Edits to a minibinder against a YokE-like PH domain

A tyrosine flanked by several binder side chains marks the target strand at the center of this site. The target is a YokE-like PH domain-containing protein from Actinomycetota, possibly just one domain of it, and the binder has 90 residues. All structures and binding effects here are computed, and none is measured.

Target: MALKPTMEGMNEAAAQFLEPGEELVTIGWASEKGTKFYYVALTGKRLLIIKLSTFYKVKGAESIPIEELEGVSIYEGFKYALPDAQLISSMVETSLYVKTKDGKKRAFRFARILGLDNKQVPVDIMETLKIGA

Starting binder: GIEVEMRVIPRGKYVRIEVRVKDKKGNERRQIHQAYADKPVEIDVFLENGKPVPVRVSVKGKKIKFEILEKHKNSEAVKELLKAIEKALS

The binder's third strand pairs with the target, joining R30, I32 and Q34 by backbone hydrogen bonds to target E76, I74 and V72. Binder Q31, H33 and F46 surround the tyrosine, Y75. Each trial modifies the working design, the best so far, and is compared with it.

Trial 1 makes F46V in a binder loop, and the design ranks better. Both side chains rest against target Y75, so this contact needs no aromatic ring, though the contacts do not explain the gain. V46 enters the working design.

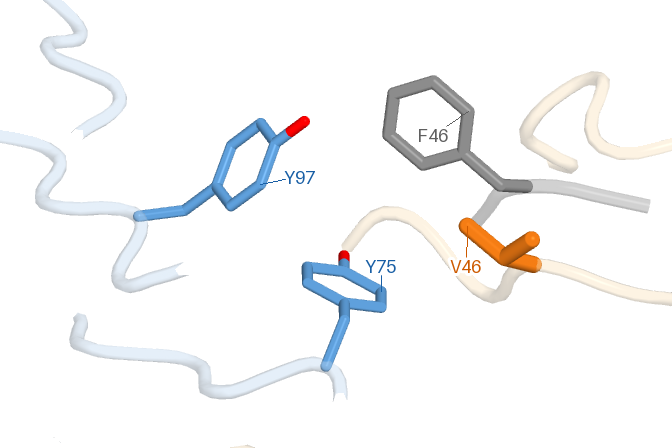
F46V near target Y75 and Y97, with the old side chain gray, the new one orange and target residues blue. Throughout, dashed lines are the polar contacts of just the one model drawn; only those that persist from model to model count as bonds in the text.

Trial 2 pairs R29E on the third strand with E42A on the fourth, and ranks far worse. R29 lies against target F78, whereas E29 meets G77, and A42 gives up a faint contact with target K99. Binder I32 also loses side-chain contact with target I74. Either edit could be responsible, and both are dropped.

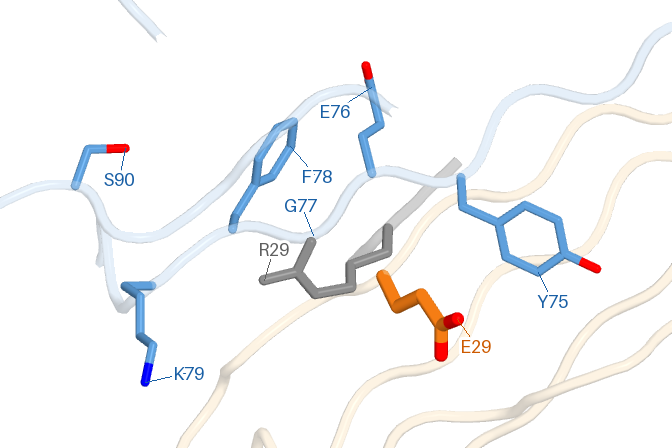
R29E with target Y75 through K79 and S90.

In trial 3, the loop edits Y14D and E48D leave the ranking about level. D14 keeps the tyrosine's contact with target I131 and adds a hydrogen bond to its backbone, while position 48 stays clear of the target. The binder shifts and its D44 loses a salt bridge to target K105, perhaps offsetting the new bond. Neither edit is kept.

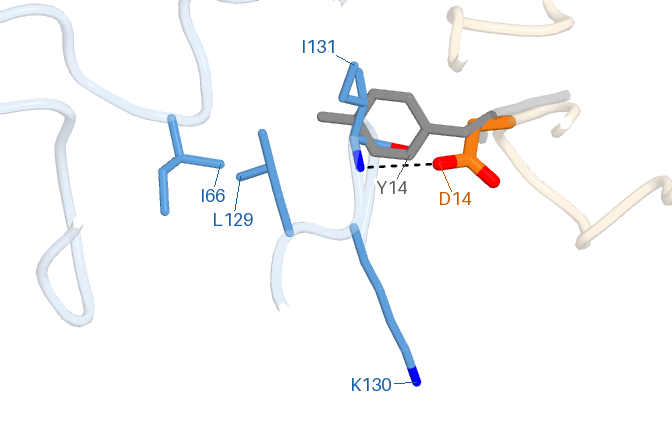
Y14D with target I66, L129, K130 and I131.

Trial 4, Q31H with I32V, comes out behind in the prediction. These third-strand residues keep their partners, target Y75 for H31 and target I74 and M126 for V32. The D44 salt bridge breaks, but it also breaks in trial 3 without a net cost, so the cause is unclear. The edits are discarded.

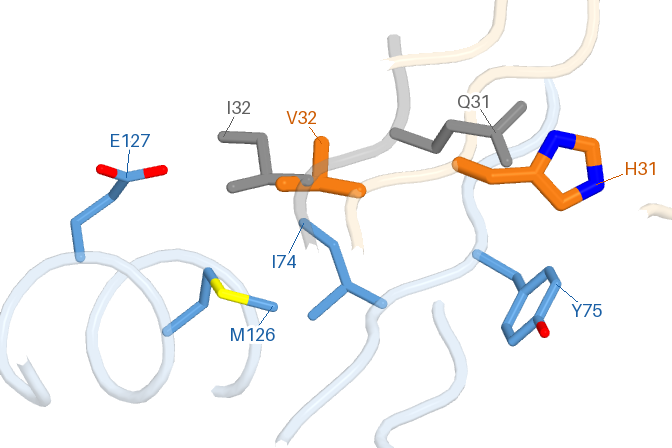
Q31H and I32V with target I74, Y75, M126 and E127.

With R29L and Q34Y, trial 5 ranks worse. L29 trades target F78 for Y75 and Y80 as the binder moves. Y34 reaches target K130 and hydrogen-bonds to E127, but forfeits the glutamine's bonds to the backbone of target M126 and L129. An amide may suit that helix backbone better than a bulky ring does. The working design stands.

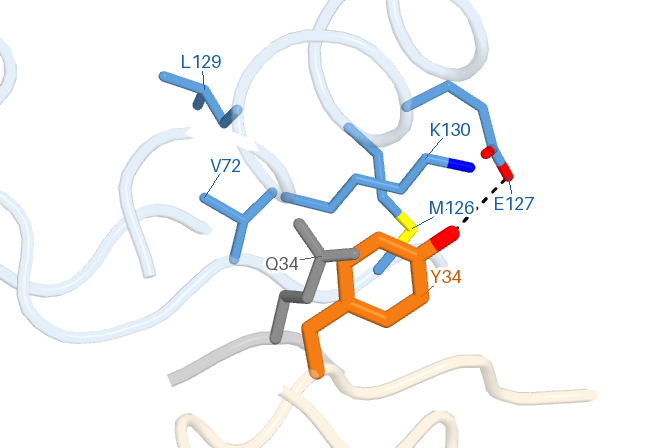
Q34Y with target V72, M126, E127, L129 and K130.

Trial 6 combines R30I and Q34S and falls far behind in the prediction. The variant cannot be placed reliably on the target, so its contacts are unknown. Isoleucine cannot make R30's salt bridge with target E76, and serine is probably too short for Q34's bonds to the helix. Both are rejected.

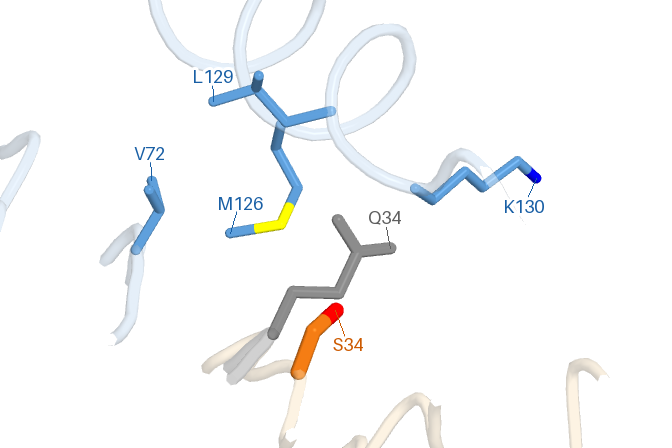
Q34S, laid onto the earlier design's pose, with target V72, M126, L129 and K130.

Trial 7 introduces N27R on the third strand and N49E in a loop, and comes out ahead in the prediction. N27 grazes target K79, Y80 and A81, while R27 holds no lasting contact. E49 newly brushes target F78, and the D44 salt bridge disappears. These changes hardly explain the gain. Both edits carry forward.

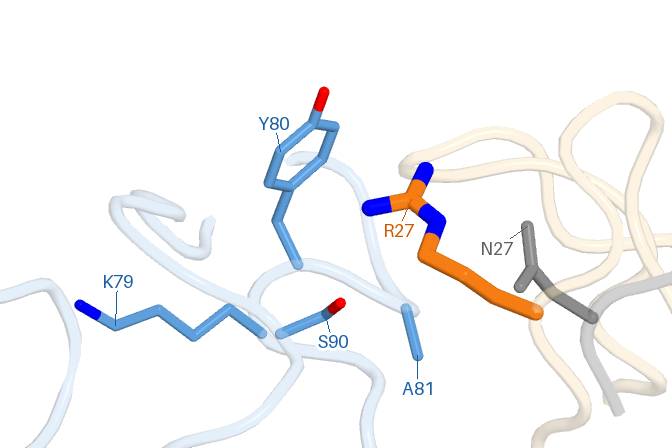
N27R with target K79, Y80, A81 and S90.

Trial 8 puts R29A and A35L on the third strand, and the design ranks better. A29 keeps the arginine's contact with target F78 but not G77, while L35, like the alanine before it, only skims target E70 and G71. The binder resettles, bringing its V21 and D23 against F78 and its R27 against K79. The small alanine may make room for that ring, although its effect is not isolated. The working design takes both.

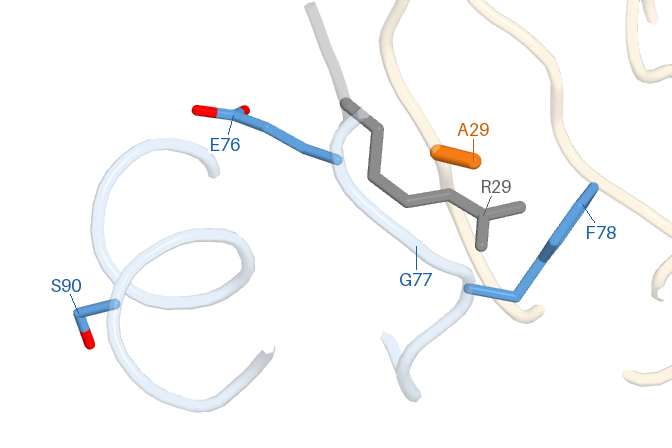
R29A with target E76, G77, F78 and S90.

For trial 9, I32Q and L47V, the ranking is essentially unchanged. Q32 retains the backbone bond to target I74 and the contact with M126, and loop position 47 still just brushes target F78. Position 32 therefore seems to tolerate a polar side chain. The pair is not adopted.

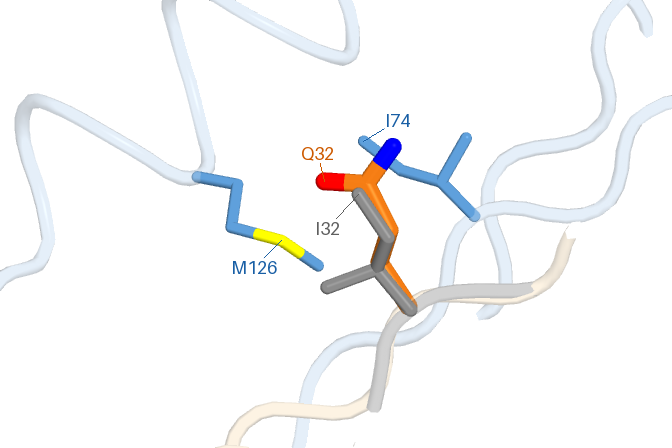
I32Q with target I74 and M126.

Trial 10 restores two starting residues through R27N and L35A, and ranks worse. R27 by now lies along target F78, K79 and Y80, but the shorter asparagine reaches only F78. Binder E28 loses its backbone bond to K79. Position 35 stays marginal, though neighboring Y36 loses contact with target G71 and V72. Either reversal could matter, so R27 and L35 stay.

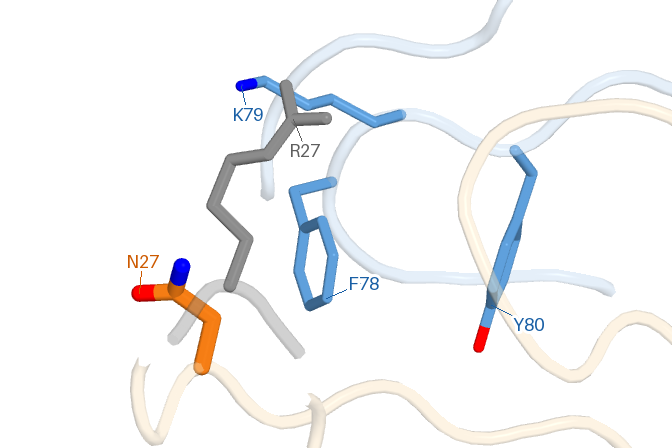
R27N with target F78, K79 and Y80.

A29Y and V46I, in trial 11, come out behind in the prediction. I46 meets target Y75 as valine does. Y29 only grazes target E76 through F78, and the contacts of binder V21 and D23 with F78, and of R27 with K79, vanish. This fits a need for a small residue at 29, though I46 may share the cost. Neither is retained.

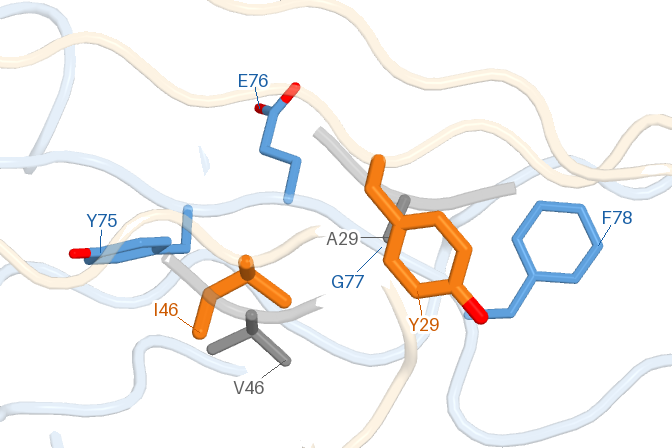
A29Y and V46I with target Y75, E76, G77 and F78.

Trial 12 places G26W and Q31Y on the third strand and ranks far worse. W26 gains a backbone bond and contact with target A81, where glycine had none. Y31 still touches target Y75, but binder H33 loses that ring and binder D44 its backbone hydrogen bond to it. A ring at 31 may crowd this cluster, though W26 could also be at fault. Both are set aside.

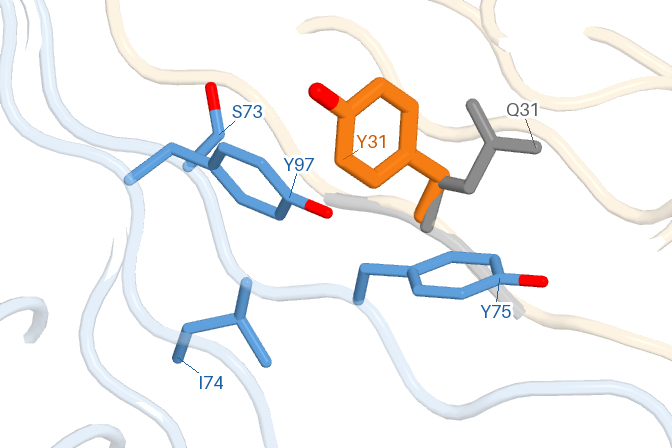
Q31Y with target S73, I74, Y75 and Y97.

In trial 13, R30Y alone puts the design far behind in the prediction. R30 holds target E76 by both backbone bonding and a salt bridge. Y30 instead pairs with and leans on target F78, suggesting that the strands slip out of register without the charge pair. R30 stays.

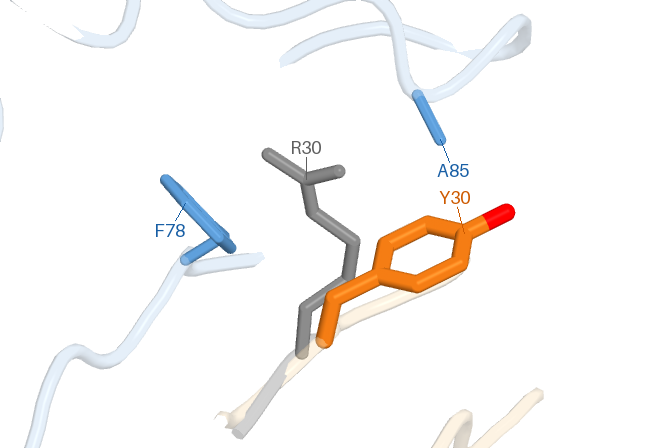
R30Y with target F78 and A85, the old binder laid onto the new pose.

Trial 14, G26V with H33T, ranks far worse. V26 makes glancing contact with target K79 and Y80. T33 preserves the histidine's hydrogen bond to target S73 but no longer reaches Y75, and binder V21 and D23 lose target F78. The missing ring and the loss of a flexible glycine are both plausible causes. The working design is unchanged.

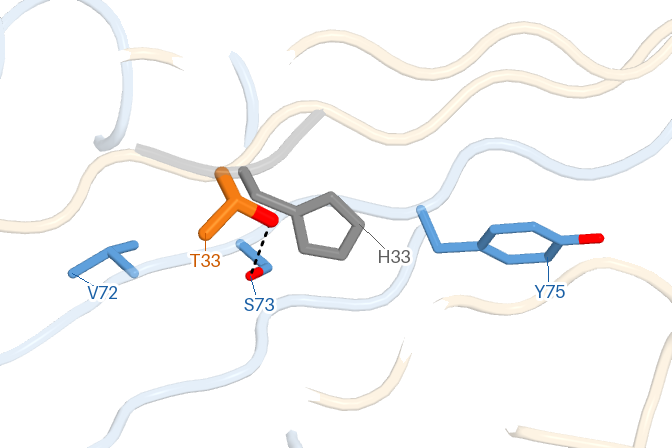
H33T with target V72, S73 and Y75.

Trial 15 makes K25I in a loop and E42D on the fourth strand, and comes out ahead in the prediction. Position 25 brushes target Y80 before and after, and D42 keeps the backbone hydrogen bond to target K99. The contacts offer no explanation for the gain. Both edits join the working design.

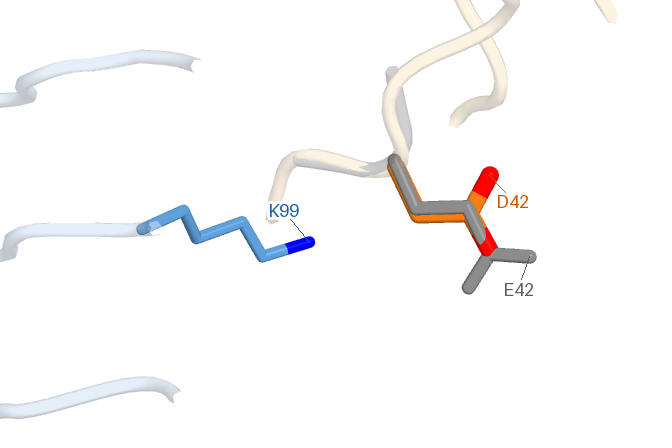
E42D with target K99.

Trial 16 is H33V alone, and it ranks far worse. Valine touches target S73 but loses both the hydrogen bond to it and the contact with Y75, and binder D44's bond to Y75 goes too. Threonine also misses Y75, which suggests that histidine suits this spot by combining a polar nitrogen with a ring that reaches the tyrosine. H33 stays.

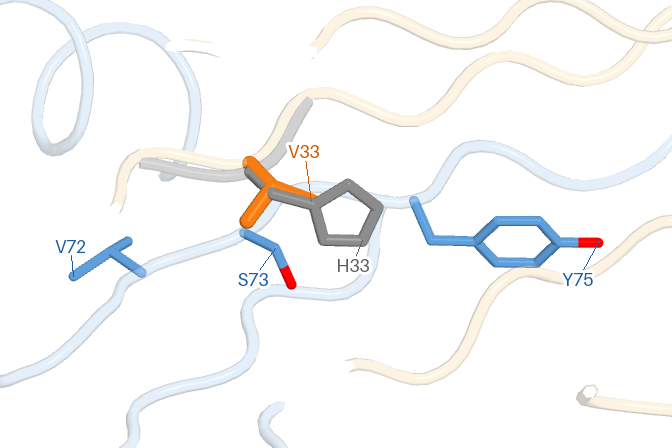
H33V with target V72, S73 and Y75.

The best design is the one from trial 15, carrying K25I, N27R, R29A, A35L, E42D, F46V and N49E. It ranks far better than the start, and its interface is predicted with confidence.

Final binder: GIEVEMRVIPRGKYVRIEVRVKDKIGREARQIHQLYADKPVDIDVVLEEGKPVPVRVSVKGKKIKFEILEKHKNSEAVKELLKAIEKALS

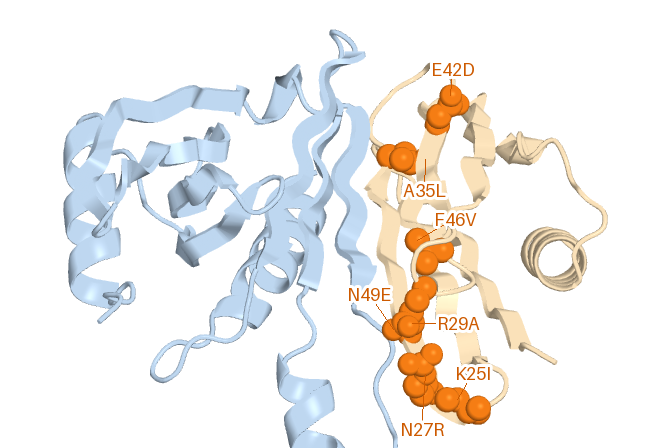
The final complex, with the target pale blue, the binder pale orange and side chains that differ from the start as orange spheres.

For this target, the predictions favor a binder strand paired along target E70 through K79. The clearest preferences are arginine at binder position 30, opposite target E76, and histidine at 33, spanning target S73 and Y75. Valine is favored over phenylalanine at 46, beside Y75.

Evidence from paired edits is less certain. It favors glutamine at 31 beside target Y75, glutamine at 34 for the helix backbone at M126, and a small residue at 29, with a long arginine at 27, along the target's F78 loop. Position 32 appears more tolerant. The predictions argue against replacing R30 or H33, and more tentatively against rings at 29, 31 or 34 and the loss of glycine at 26, even when such edits add contacts.